Nanobody edits against the phosphocarrier protein HPr

A histidine, the residue on which HPr carries phosphate, marks the site addressed here. The target is HPr from Eubacteriales and the binder is a nanobody. All structures and binding effects below are computed predictions, not measurements.

Target sequence: MYRYETAVKNPTGLHARPASQMTQLCKKFSDNIALVCGTNRVNPKSIISILSAGIKQGTAVTVEVEGENEEAVCMQIVSLIENLTD

Starting binder: QVQLVESGGGSVQAGGSLRLSCVASGDTFSIYFYGWFRQAPGKEREGVAALDTDLGTTYYADSVKGRFTVSLDNAKNTVYLQMNSLKPEDTALYYCAAEYDKRDAGGRVRSRAYWGQGTQVTVSA

Predicted starting complex, target first:
Amino acid sequence: MYRYETAVKNPTGLHARPASQMTQLCKKFSDNIALVCGTNRVNPKSIISILSAGIKQGTAVTVEVEGENEEAVCMQIVSLIENLTD
Amino acid sequence: QVQLVESGGGSVQAGGSLRLSCVASGDTFSIYFYGWFRQAPGKEREGVAALDTDLGTTYYADSVKGRFTVSLDNAKNTVYLQMNSLKPEDTALYYCAAEYDKRDAGGRVRSRAYWGQGTQVTVSA
């Protein structure tokens, strides 16, 4: 398992548009992926799961990936989060 | 601006059906996303179903797959949630939400979210 802690910086957080981008990215990978936000464990392959979590600006997010390419997959997801602008 | 009004809630026995409606008004052609959410007493709000109008794709929470169907009637600007095989755990306040693009005073296009006030669904054992 590979873990990396980051934060959501964009003003609107993981609302529907970035949630869709996240889902599309994560579905490319067969790895087991989770976003951990406080007490919530979110499946980023599910847009409904992301939207239910209500991930706002300033939320600390730990990206967890378990699989064959877990570090490379994790860092792609981290990059998506850190480069959100809207 | 966009406004959402939910209706169709009520009380029903387990195994029954309800159809929720969410009428959108205002600048509805810029809406790219509709969602149904619910919140039971003492629980956090959760997503139930969603419709991406750009992709035409629907999404469902695992707990409602096969029982609930989200649909859109563009002519009426109305999003529906057909709820079948209802269970007591479906008891909640159900909210409609939409995301849309809006031009601000500076001419920039920005995403906005709007939420309805909710409609109560109560399922008796």

Numbering is sequential along each chain, not by an antibody scheme. Target His15 lies in a loop just before helical Ala16 and Arg17, and loop residue Ser46 leads into a helix bearing Ile47, Ile48, Leu51 and Ser52. Each trial is compared with the parent, the best design up to that point.

Trial 1. Annotation for aspartate in place of Gly56: predicted to be roughly affinity-neutral. Neither residue at this CDR2 position keeps contact with the target. Binder Ser111 gains a hydrogen bond to target Asp86 without evident benefit, and the parent stands.

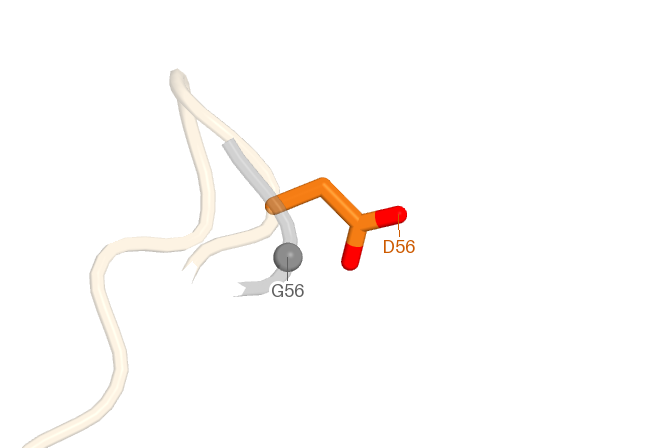
Aspartate in place of Gly56, with no target residue near enough to draw; close-ups show old side chains in gray, new ones in orange and target residues in blue. In every panel, a dashed line is a polar contact in that particular model; the discussion ignores those that don't recur across predictions.

Trial 2. Entry for valine in place of Tyr32, serine in place of Glu99 and alanine in place of Asp101: a large predicted regression. In the parent, CDR1 Tyr32 rests against target Arg17, CDR3 Asp101 forms a salt bridge with that arginine, and CDR3 Glu99 hydrogen-bonds to target His15 and the Ala16 backbone. The variant cannot be placed reliably. Smaller, uncharged side chains probably leave this patch unsupported, though no single edit can be blamed.

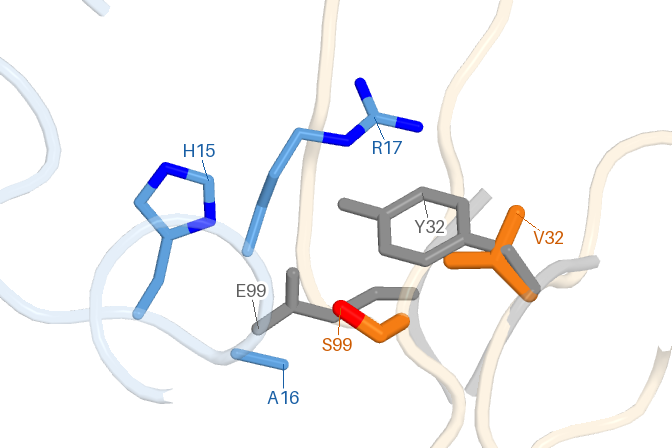
Serine in place of Glu99 and valine in place of Tyr32, overlaid on the parent's pose near target His15, Ala16 and Arg17.

Trial 3. The binder bearing glutamate in place of Arg108 is predicted to stick better than the parent. This CDR3 position has no persistent target contact before or after the charge reversal, so the contacts do not explain the gain. The variant becomes the parent.

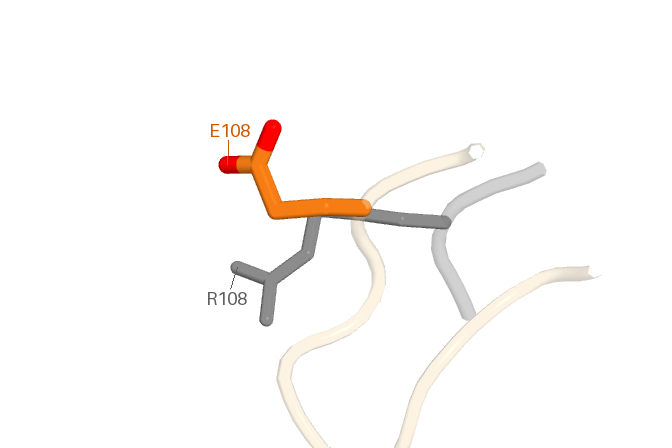
Glutamate in place of Arg108, with no target residue close enough to show.

Trial 4. According to the prediction, glycine in place of Tyr59 with glutamine in place of Glu99 makes the binder far worse at holding the target. No dependable pose emerges. Glycine removes the CDR2 ring that lies against target Ile47 and Ile48, while glutamine removes the charge beside target His15 and Ala16. Either loss could be responsible.

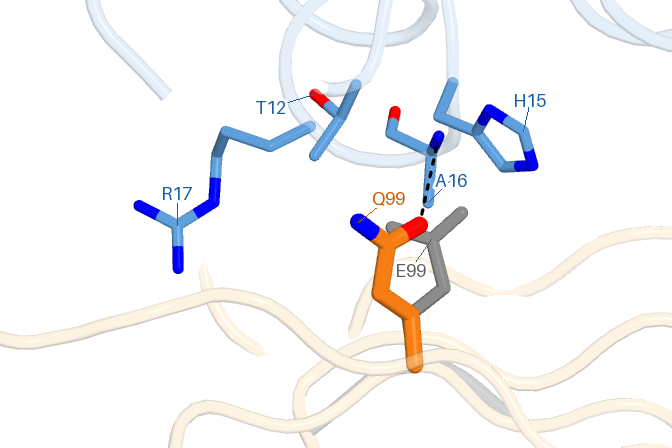
Glutamine in place of Glu99, with target Thr12, His15, Ala16 and Arg17.

Trial 5. Annotation for asparagine in place of Ala113: expected to leave affinity about the same. Neither side chain at this CDR3 position engages the target. The hydrogen bond from binder Asp52 to target Ser20 disappears at no clear cost, and the parent is retained.

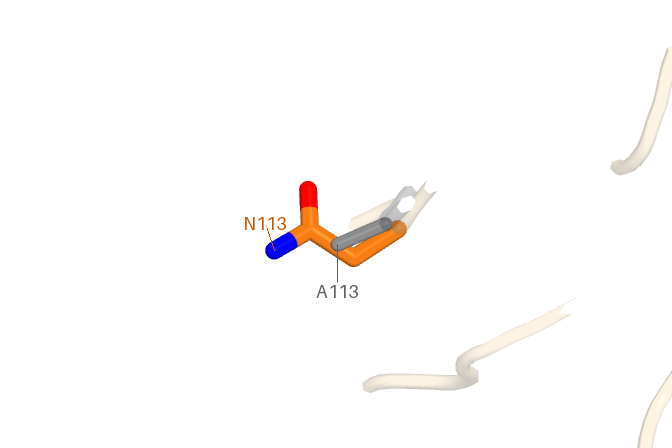
Asparagine in place of Ala113, with no target residue in drawing range.

Trial 6. Entry for tyrosine in place of both Phe33 and Asp54: a steep predicted decline. In the parent, CDR1 Phe33 sits against target Ala16 and Leu51, and CDR2 Asp54 grazes target Arg17. The variant's placement is uncertain. A hydroxyl may suit the nonpolar surroundings of position 33 poorly, or a ring may crowd position 54.

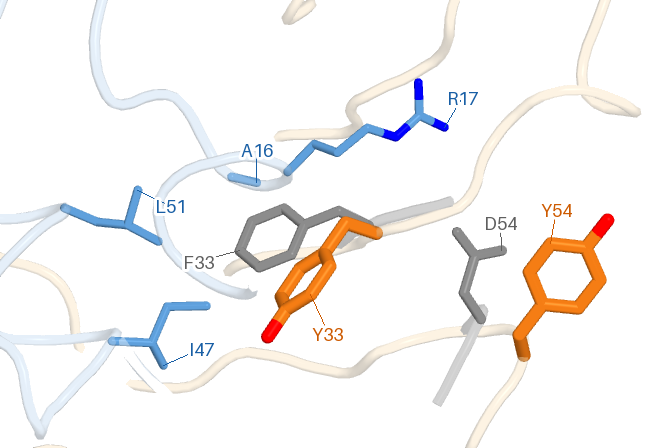
Tyrosine in place of Phe33 and Asp54, overlaid on the parent's pose with target Ala16, Arg17, Ile47 and Leu51.

Trial 7. The binder bearing aspartate in place of Glu99 and lysine in place of Val109 is predicted to stick less well than the parent. Asp99 keeps the hydrogen bond to target His15 but loses that to the Ala16 backbone, plausibly because it is one carbon shorter. Binder Tyr32 and Phe33 gain contact with target Ala16 and Ile47, respectively, without compensating. CDR3 position 109 stays off the target, although an indirect effect remains possible.

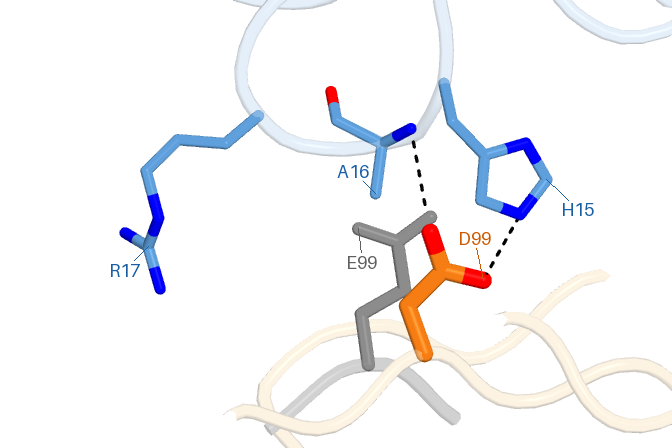
Aspartate in place of Glu99, beside target His15, Ala16 and Arg17.

Trial 8. According to the prediction, phenylalanine in place of Tyr32 with leucine in place of Asp52 makes the binder better at holding the target. Phe32 meets target Ala16 as well as Arg17. In CDR2, Leu52 trades the hydrogen bond to target Ser20 for light contact with Ser20 and Ile47. Binder Phe33 now reaches target Ile47, and binder Tyr59 leaves target Ile48 while gaining Thr23 and Ser46. A less polar face seems to suit this surface, and both edits carry forward.

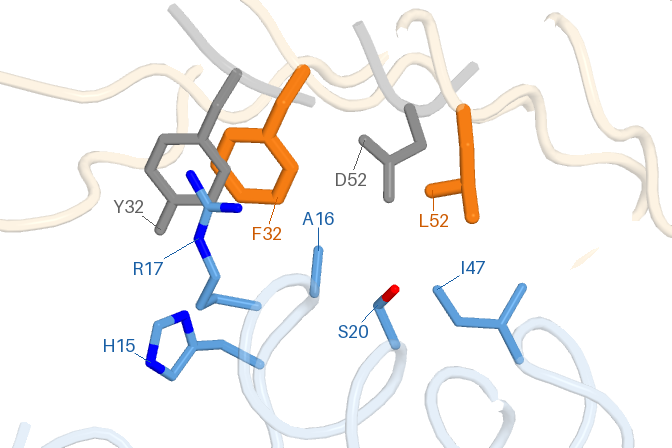
Phenylalanine in place of Tyr32 and leucine in place of Asp52, with target His15, Ala16, Arg17, Ser20 and Ile47.

Trial 9. Annotation for leucine in place of Phe32 and isoleucine in place of Leu52: predicted to be strongly affinity-reducing. The variant has no trustworthy pose. Both positions remain hydrophobic, which suggests that shape matters, either the flat ring against target Ala16 and Arg17 or the branching of the side chain near target Ser20.

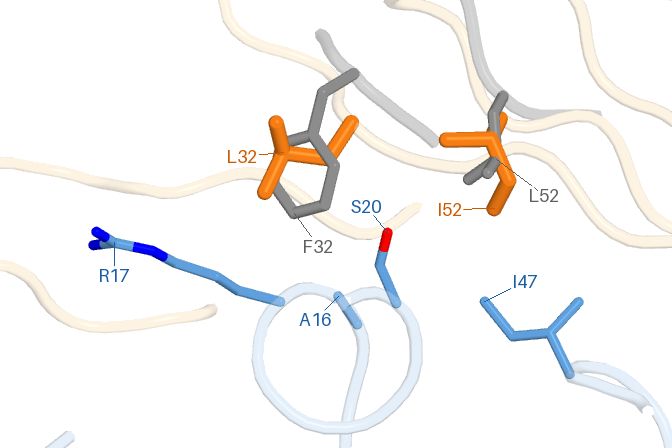
Leucine in place of Phe32 and isoleucine in place of Leu52, with target Ala16, Arg17, Ser20 and Ile47.

Trial 10. Entry for methionine in place of Phe32 and leucine in place of Ala50: a major predicted regression. The model cannot seat this variant convincingly. Methionine gives up the ring beside target Arg17, and CDR2 Ala50 already touches target Ile48, so leucine may lack room. The effects are not separated.

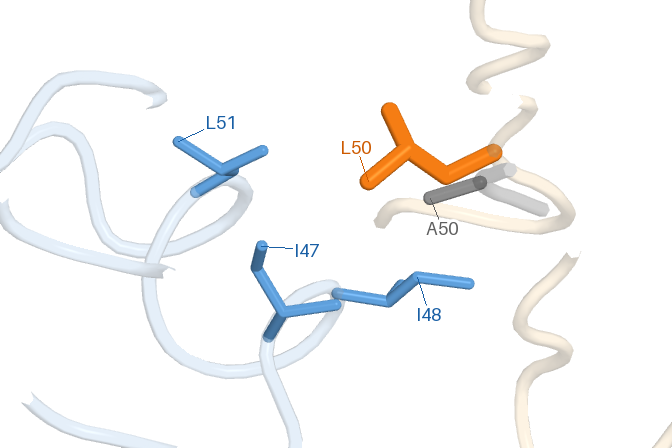
Leucine in place of Ala50, near target Ile47, Ile48 and Leu51.

Trial 11. The binder bearing aspartate in place of Leu52, valine in place of Ser111 and asparagine in place of Ala113 is predicted to stick far worse than the parent. Asp52 regains its hydrogen bond to target Ser20, and binder Asp54 pairs with target Arg17. In CDR3, Val111 leans on target His15, which serine only skims, and Asn113 stays clear. However, binder Phe32, Phe33 and Tyr59 lose target Ala16, Ile47 and Thr23, respectively. The added polar bonds apparently do not repay the lost packing.

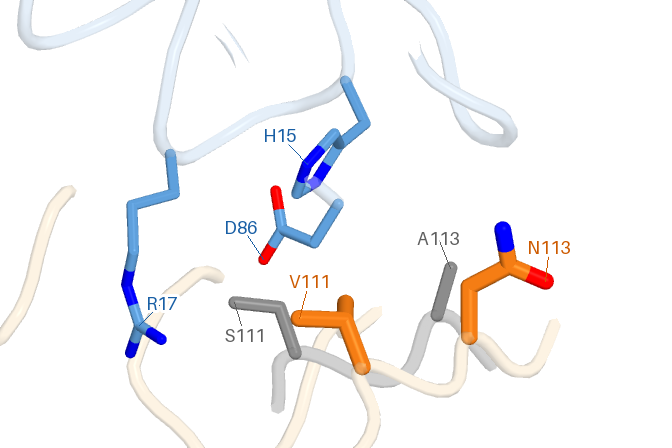
Valine in place of Ser111 and asparagine in place of Ala113, with target His15, Arg17 and Asp86.

Trial 12. According to the prediction, aspartate in place of Tyr59, leucine in place of Asp101 and valine in place of Lys102 together improve the binder's hold. Asp59 gives up target Thr23 but hydrogen-bonds to Ser46 and the backbone of Ile47 and Ile48. Amide groups exposed at the start of a helix are natural partners for a carboxylate. Leu101 replaces the salt bridge to target Arg17 with nonpolar contact, and binder Val109 and Ser111 also engage that arginine. CDR3 position 102 remains off the target. All three edits enter the parent.

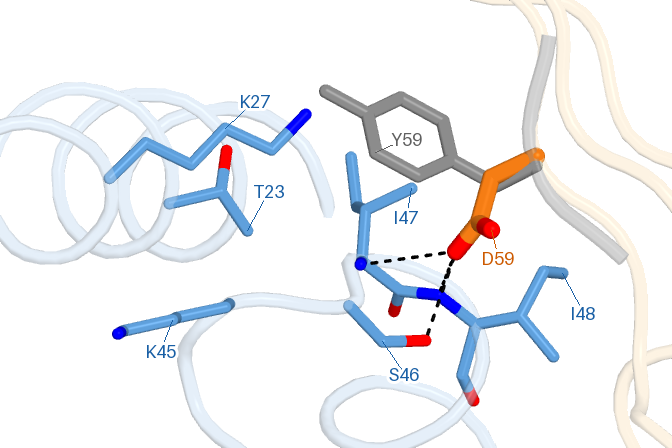
Aspartate in place of Tyr59, with target Thr23, Lys27, Lys45, Ser46, Ile47 and Ile48.

Trial 13. Annotation for tyrosine in place of Leu52 and arginine in place of Ser111: predicted to be affinity-reducing. Tyr52 extends beyond target Ser20 to Ile47 and Ala16, hydrogen-bonding to the latter's backbone. Arg111 lies against target Thr12 and His15 but forfeits the serine's hydrogen bonds to His15 and Asp86 and its contact with Arg17. Binder Phe32, Phe33 and Asp59 each lose some packing, so the bulkier residues may displace their neighbors.

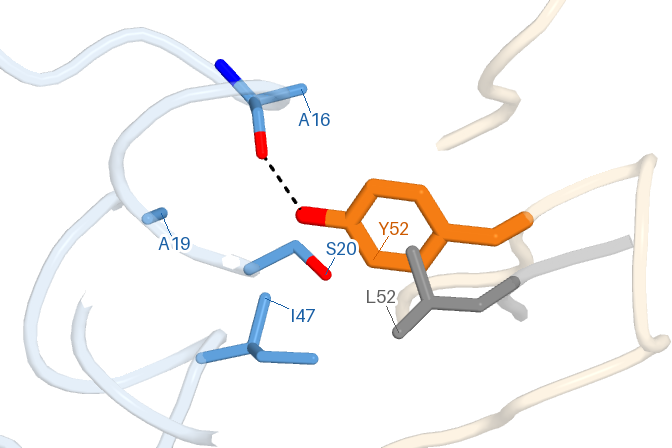
Tyrosine in place of Leu52, among target Ala16, Ala19, Ser20 and Ile47.

Trial 14. Entry for aspartate in place of Leu101: a predicted improvement on the parent. The salt bridge to target Arg17 returns, binder Asp54 adds its own, and binder Leu55 meets target Gln24, while binder Val109 and Ser111 release the arginine. Arg17 appears to prefer an opposite charge here, so the gain in trial 12 probably comes from its other edits. Asp101 is carried forward.

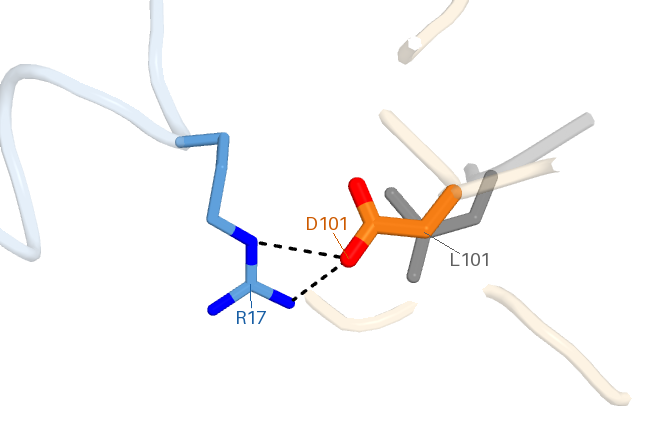
Aspartate in place of Leu101, facing target Arg17.

Trial 15. The binder bearing lysine in place of Phe33 and glutamate in place of Asp59 is predicted to stick much worse than the parent. It adopts a different pose. Lys33 contacts target Ile48 and hydrogen-bonds to Ser49, abandoning the Ala16, Ile47 and Leu51 patch, while Glu59 has no lasting partner. A charge likely suits that nonpolar patch badly, and glutamate may be too long for the helix start.

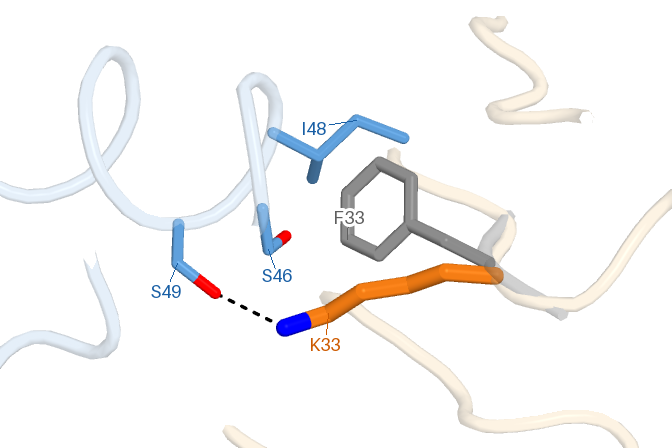
Lysine in place of Phe33, with the parent overlaid on the new pose beside target Ser46, Ile48 and Ser49.

Trial 16. According to the prediction, tyrosine in place of Asp59 makes the binder far worse at holding the target. The ring touches target Thr23, Ser46 and Ile47 but makes none of the aspartate's hydrogen bonds. Binder Leu52, Asp54 and Leu55 also lose target Ile47, Arg17 and Gln24, respectively. This single edit isolates the value of Asp59, which probably anchors CDR2.

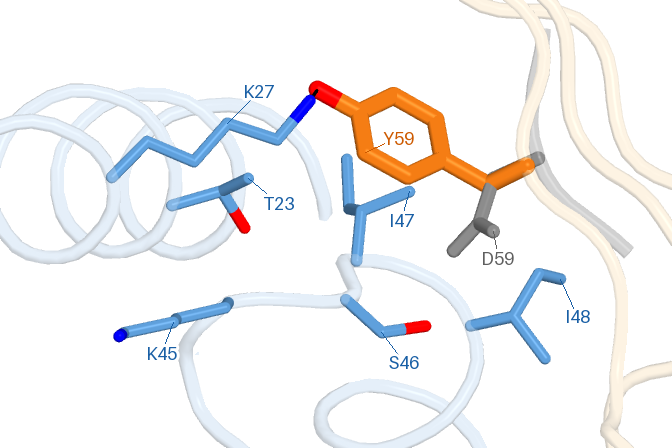
Tyrosine in place of Asp59, with target Thr23, Lys27, Lys45, Ser46, Ile47 and Ile48.

Trial 17. Annotation for asparagine in place of Ala113: predicted to be about affinity-neutral, as in trial 5. Unlike alanine, asparagine brushes target His15, and binder Glu99 gains a hydrogen bond to the target Arg17 backbone. Neither brings a clear advantage, so the parent stands.

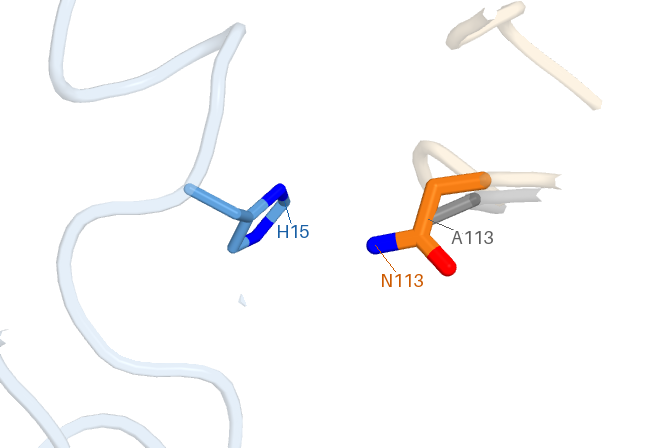
Asparagine in place of Ala113, near target His15.

The best design is that of trial 14. It differs from the start by Phe32, Leu52, Asp59, Val102 and Glu108, and is predicted to bind far better, with a confidently modelled interface.

Final binder: QVQLVESGGGSVQAGGSLRLSCVASGDTFSIFFYGWFRQAPGKEREGVAALLTDLGTTDYADSVKGRFTVSLDNAKNTVYLQMNSLKPEDTALYYCAAEYDVRDAGGEVRSRAYWGQGTQVTVSA

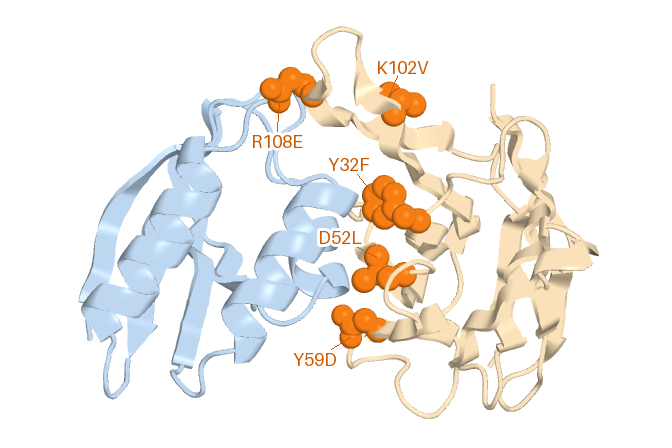
The final complex, with the target in pale blue, the binder in pale orange and side chains differing from the start as orange spheres.

The predictions favor acidic side chains around a nonpolar center. Single edits support Asp59 at the helix start formed by target Ser46, Ile47 and Ile48, and Asp101 opposite target Arg17, which binder Asp54 also engages. Glu108 is favored too, for reasons the contacts do not reveal.

Other preferences are less certain because they rest on combined edits. Binder Glu99 reaches target His15 and the Ala16 backbone, with small, polar Ser111 also bonding to His15. Aromatic Phe32 covers target Ala16 and Arg17, Phe33 covers Ala16, Ile47 and Leu51, and Leu52 meets Ser20 and Ile47. Framework Phe37 and Gly47, never edited, hold target Leu51 and Ser52.

The predictions argue against losing the ring at binder position 32, adding polarity at 33, enlarging Ala50 or Ser111, and changing the length or charge of Asp59 or Glu99. An extra hydrogen bond is not by itself a reason to expect tighter binding, particularly when neighboring packing is lost.